# Side-chain swaps in a minibinder against an Immunity protein 63 domain-containing protein

The binder covers a mixed surface on its target, an Immunity protein 63 domain-containing protein. Strands bearing aromatic, aliphatic and charged side chains are bordered by loops and by a helical stretch that displays glutamates, a tryptophan and a histidine. The 78-residue minibinder meets this surface with its second helix. All structures and binding outcomes described here come from computation, not from experiment.

Target sequence: MSKIVEAVNVMISNQDKIDSTYQGIYEPEVFFRYDKKHNWSILRNDAGDFYLHYYPAKYKVEDLASWPEEAWHEFRGMVSYNSKDLGTKEAKDSLRELYTVVKEKVFGMDDVLADIIKSDATW

Starting binder sequence: GLQKLKEAFEELIAAAQNIINAAEDFRDSMDDIFARGGTPKDVREAVEEYRTELFLARRNFFIALGYFNEVLEEFLRQ

Each mutant carries one swap and is compared with the current lead, which is initially the starting binder.

## The target's helical stretch and flanking loops

The first mutant has glutamate in place of binder Arg58, which lies against target Glu69 and forms a salt bridge with it. The swap is predicted to render the binder less potent at binding. No reliable pose emerges, so the new contacts are unknown, but exchanging an attractive charge pair for a repulsive one is the likely cause.

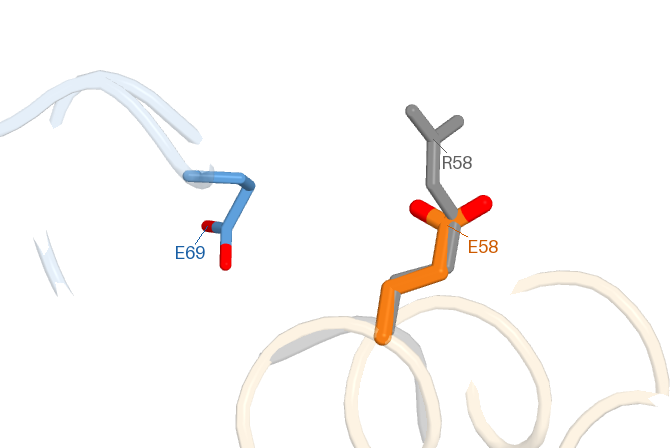
Glutamate (orange) in place of binder Arg58 (gray), with target Glu69 (blue). In every panel, a dashed line is a polar contact in that particular model; the text counts only contacts that most of the models share.

Binder Glu49 touches target Ala47 and sits near the like charge of target Asp49. With valine in place of Glu49, predicted affinity rises, and this mutant becomes the current lead. Valine keeps the Ala47 contact, and probably helps by removing the repulsion. Elsewhere, binder Thr52 gains a backbone hydrogen bond to target Tyr26, while binder Arg59 loses its hydrogen bond to target Tyr55.

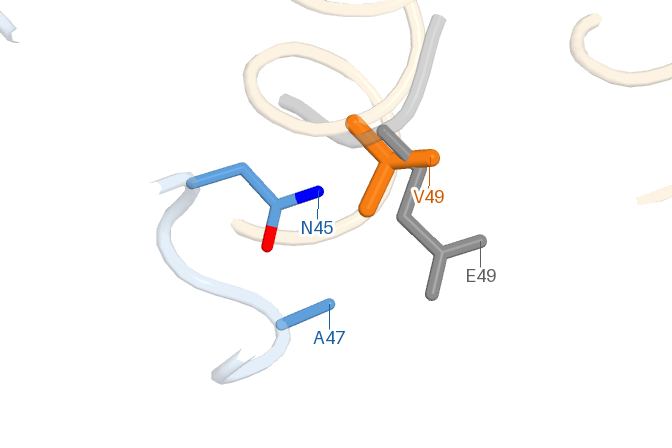
Valine in place of binder Glu49, with target Asn45 and Ala47.

Binder Gly66 makes a backbone hydrogen bond to target Arg76. Alanine in place of Gly66 appears strongly unfavorable to modelled binding. The mutant cannot be placed on the target with confidence. One plausible reading is that the helix approaches so closely here that even a methyl group does not fit.

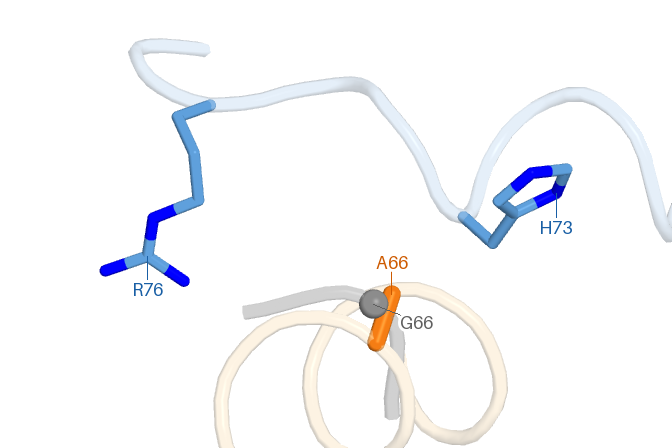
Alanine in place of binder Gly66, with target His73 and Arg76.

Another mutant has tryptophan in place of binder Arg58, the salt-bridge partner of target Glu69. Applied to the current lead, the swap is predicted to disfavor binding. Tryptophan only grazes Glu69. Binder Arg59 regains its bond to target Tyr55 and binder Phe62 reaches target His73, but binder Val49 leaves target Ala47. Aromatic bulk apparently cannot replace the charge pair.

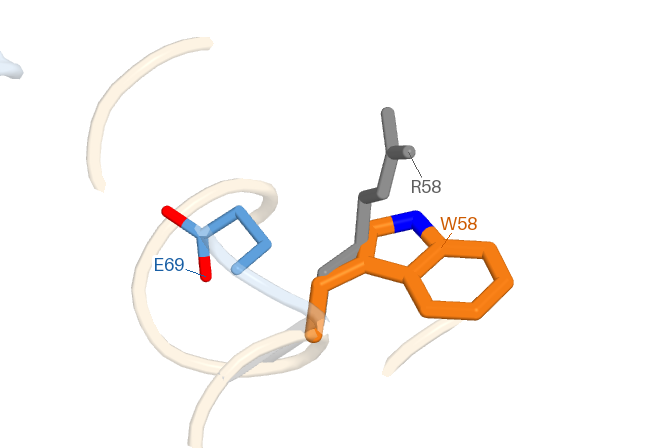
Tryptophan in place of binder Arg58, with target Glu69.

The binder is next altered by tryptophan in place of Phe62, whose ring rests on target Glu69, Glu70 and Trp72. Its predicted grip tightens, and the swap is carried forward. Tryptophan retains those contacts and adds target His73, suggesting that the larger ring covers the helical stretch more fully.

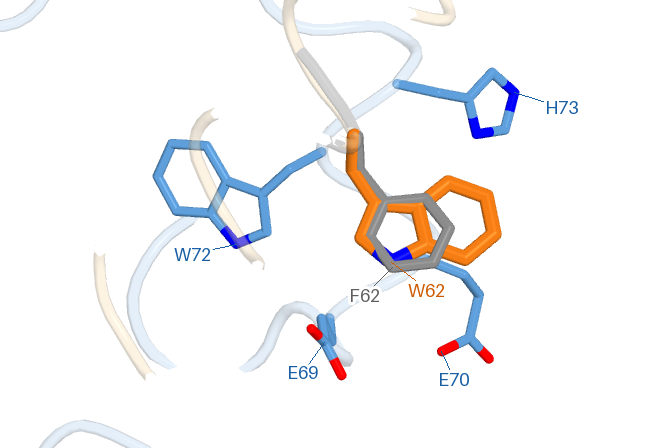
Tryptophan in place of binder Phe62, with target Glu69, Glu70, Trp72 and His73.

Binder Trp62 now spans target Glu69, Glu70, Trp72 and His73. Leucine in place of Trp62 is predicted to make the binder far less potent at binding. Leucine loses Glu70 while still touching the others. The order of tryptophan, then phenylalanine, then leucine suggests that this patch rewards a broad, flat aromatic face.

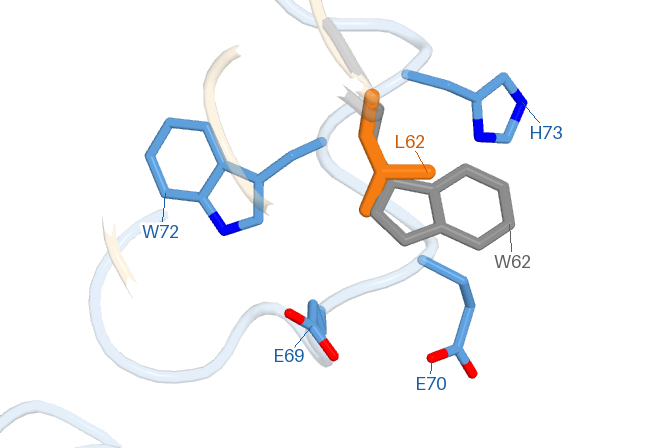
Leucine in place of binder Trp62, with target Glu69, Glu70, Trp72 and His73.

## Charged residues across the interface

Binder Glu48 presses against target Asp46, bringing negative charges together. With serine in place of Glu48, computed affinity rises, and serine joins Val49 and Trp62 in the current lead. It still touches Asp46 and forms a hydrogen bond to that residue's backbone. This bond and the relief of repulsion seem to outweigh the contacts lost by binder Thr52 with target Leu43 and Asn45, and by binder Phe55 with Leu43.

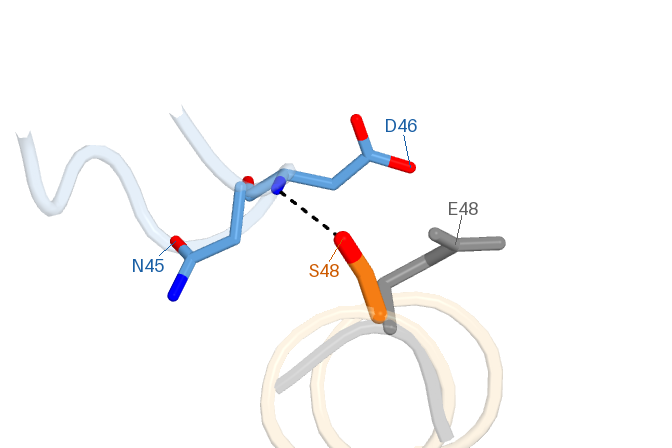
Serine in place of binder Glu48, with target Asn45 and Asp46.

Binder Tyr67 leans on target Arg76. Glutamate in place of Tyr67 seems inconsequential for predicted binding, and the current lead keeps tyrosine. Glutamate also lies against Arg76 but forms no salt bridge, which may explain why the complementary charge brings no gain.

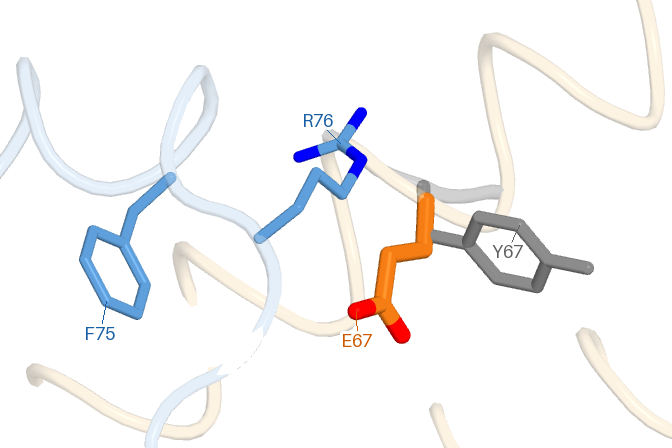
Glutamate in place of binder Tyr67, with target Phe75 and Arg76.

Glutamine in place of binder Arg58 puts a neutral, polar group where arginine pairs with target Glu69. In the current lead, this swap disfavors computed binding. Glutamine finds no lasting contact with the target. Binder Phe55 now touches Glu69 and binder Arg59 forms a salt bridge with it, but this rearrangement apparently does not make up for the original pair.

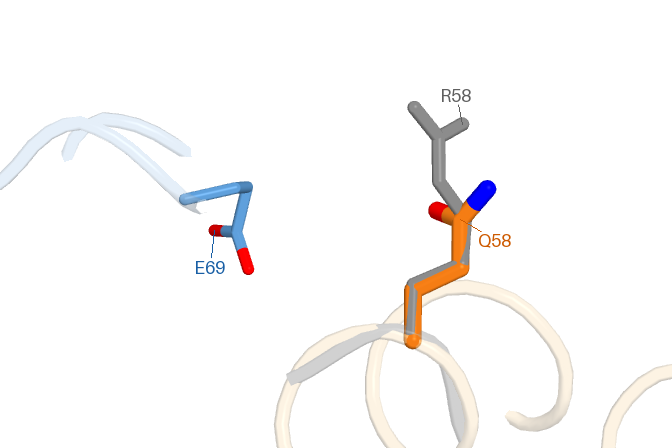
Glutamine in place of binder Arg58, with target Glu69.

The binder next receives methionine in place of Arg59, which forms a salt bridge with target Glu29 and lies along target Trp72. Its modelled grip loosens. Methionine keeps Trp72 and adds target Met78. Binder Phe55 gains target Glu29 and Leu43, binder Trp62 hydrogen-bonds to target Glu69, and binder Leu56 loses Leu43. The missing salt bridge probably matters more than the added contacts.

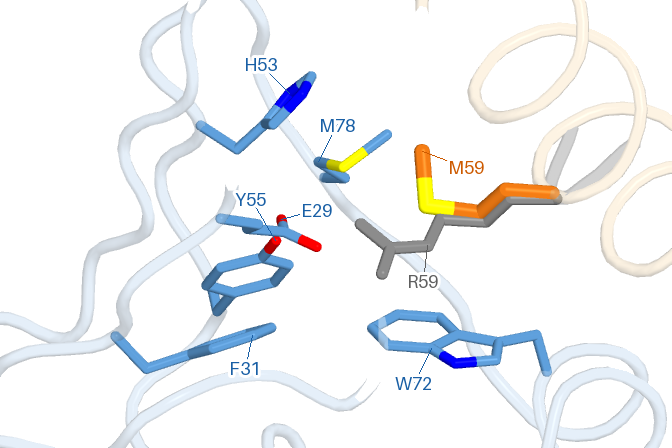
Methionine in place of binder Arg59, with target Glu29, Trp72, Met78 and neighboring residues.

## The target's strands and their surroundings

Binder Arg51 only brushes target Tyr26. Glutamine in place of Arg51 leaves the binder neither more nor less potent in predicted binding, and is not retained. Glutamine's contact with Tyr26 is similarly marginal, consistent with a peripheral position.

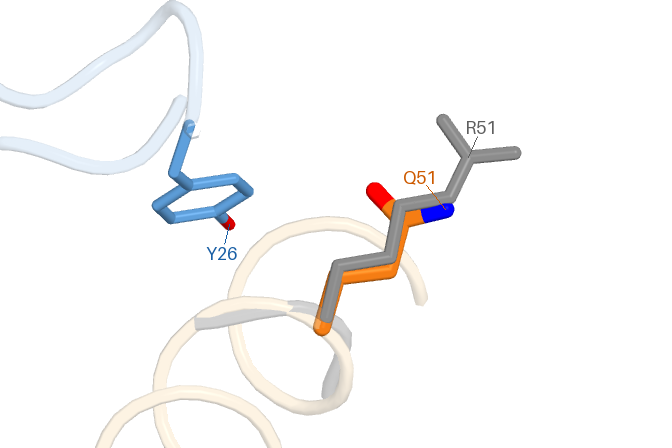
Glutamine in place of binder Arg51, with target Tyr26.

Binder Phe55 rests against Tyr26 in a target loop. With isoleucine in place of Phe55, expected affinity falls. Isoleucine still touches Tyr26, but the backbone hydrogen bond between binder Thr52 and that tyrosine disappears. A flat ring may support this arrangement better than a branched aliphatic group does.

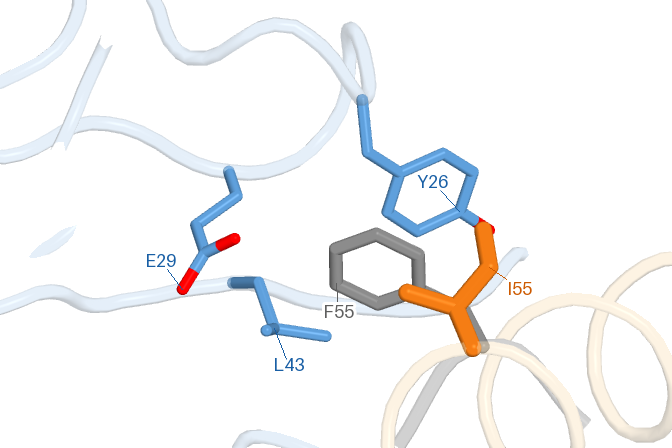
Isoleucine in place of binder Phe55, with target Tyr26, Glu29 and Leu43.

Binder Glu45 contacts target Ala47. Tryptophan in place of Glu45 appears unfavorable to computed binding. Tryptophan keeps Ala47, lies against target Asp46 and hydrogen-bonds to its backbone. These added contacts do not explain the decline.

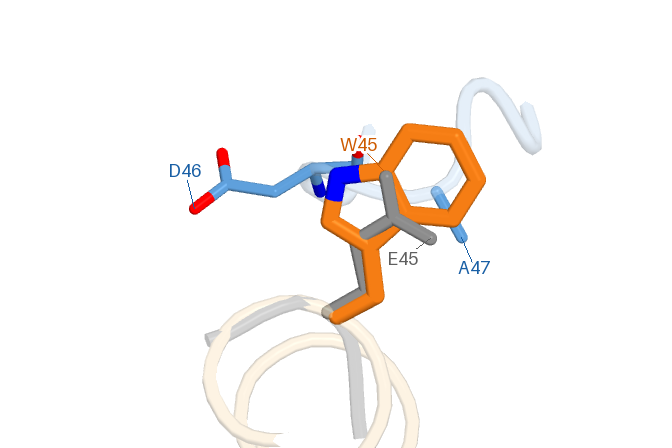
Tryptophan in place of binder Glu45, with target Asp46 and Ala47.

Binder Glu53 has no persistent contact with the target. Applied to the current lead, asparagine in place of Glu53 is predicted to be binding-neutral, and is not carried forward. Asparagine just reaches target Tyr51, while binder Leu56 loses target Leu43. Position 53 seems to contribute little with either side chain.

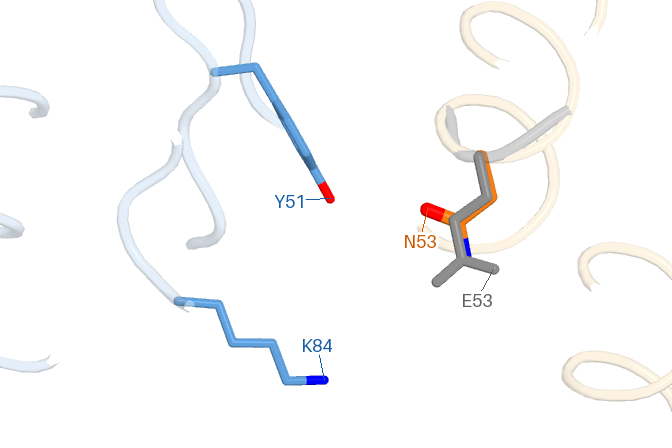
Asparagine in place of binder Glu53, with target Tyr51 and Lys84.

The binder is altered by methionine in place of Arg58, setting a long, uncharged chain where arginine bridges to target Glu69. Its predicted hold on the target weakens. Methionine scarcely meets Glu69. Together with the glutamate, tryptophan and glutamine mutants, this suggests that the position needs positive charge as well as reach.

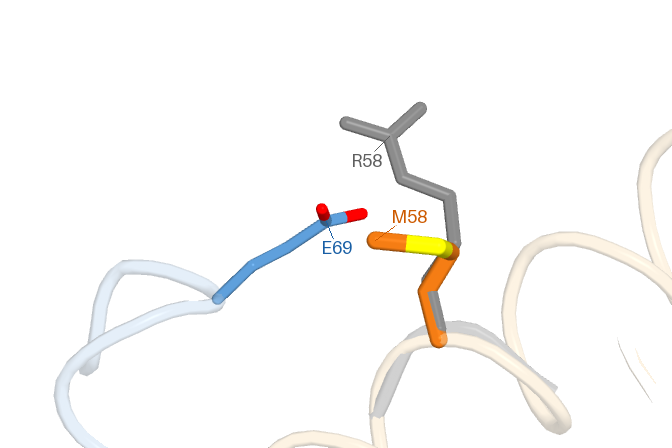
Methionine in place of binder Arg58, with target Glu69.

Binder Leu56 sits on Leu43 and Tyr51 of the target's strands. Isoleucine in place of Leu56 leaves predicted binding potency about the same, so leucine stays. Isoleucine keeps both partners, and binder Thr52 regains target Asn45. The site apparently accepts either shape of a similarly sized aliphatic group.

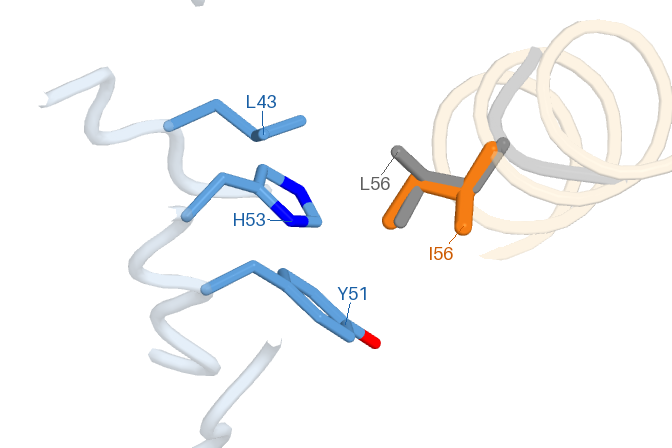
Isoleucine in place of binder Leu56, with target Leu43, Tyr51 and His53.

Tyrosine in place of binder Leu56 brings a hydroxyl-bearing ring to the same contact with target Leu43 and Tyr51. With this swap, modelled affinity falls. Tyrosine keeps those partners, touches target His53, and hydrogen-bonds to both His53 and target Glu29. Binder Phe55 also gains Glu29, but binder Thr52 loses its hydrogen bonds to target Tyr26. The larger side chain may shift the helix, costing more at Tyr26 than the new bonds return.

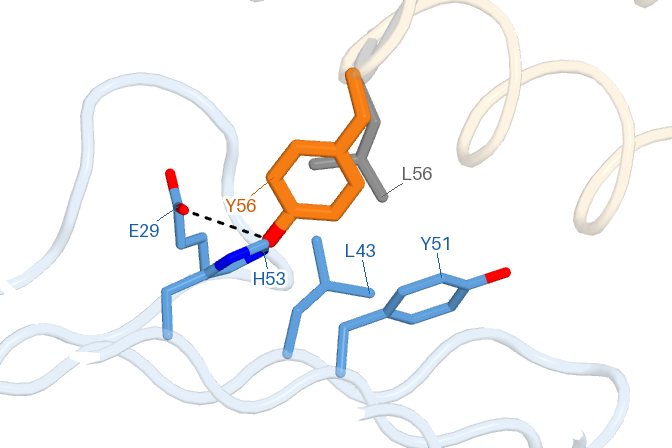
Tyrosine in place of binder Leu56, with target Glu29, Leu43, Tyr51 and His53.

## The interface as a whole

The best design overall combines serine in place of Glu48, valine in place of Glu49 and tryptophan in place of Phe62. It is predicted to bind far better than the starting binder, and its interface is modelled with confidence.

Final binder sequence: GLQKLKEAFEELIAAAQNIINAAEDFRDSMDDIFARGGTPKDVREAVSVYRTELFLARRNFWIALGYFNEVLEEFLRQ

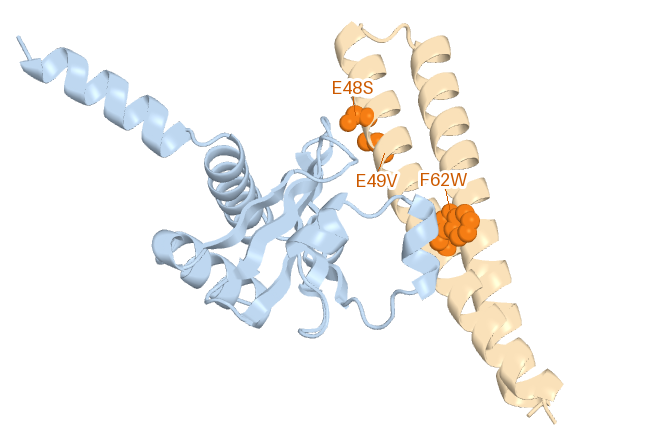
The final complex, with the target in pale blue, the binder in pale orange and the side chains that differ from the start as orange spheres.

The predictions favor a binder helix with arginines at positions 58 and 59, paired with target Glu69 and Glu29 respectively. They also favor a broad aromatic at 62, preferably tryptophan, over the target's helical stretch, and glycine at 66 beside target Arg76. Binder Phe55 and the hydrogen bonds of Thr52 suit target Tyr26, while leucine or isoleucine at 56 suits target Leu43 and Tyr51. Near target Asp46 and Asp49, compact uncharged residues are preferred at binder positions 48 and 49.

Binder positions 51, 53 and 67 each tolerate the one swap tried. Binder Ile63, against target Trp72 and Phe75, and binder Glu70, paired with target Arg76, also belong to the interface but are untested. The predictions argue against glutamate at binder positions 48 and 49, the loss of Arg58 or Arg59, aliphatic replacements for the rings at 55 and 62, bulky aromatics at 45 or 56, and even a methyl group at 66.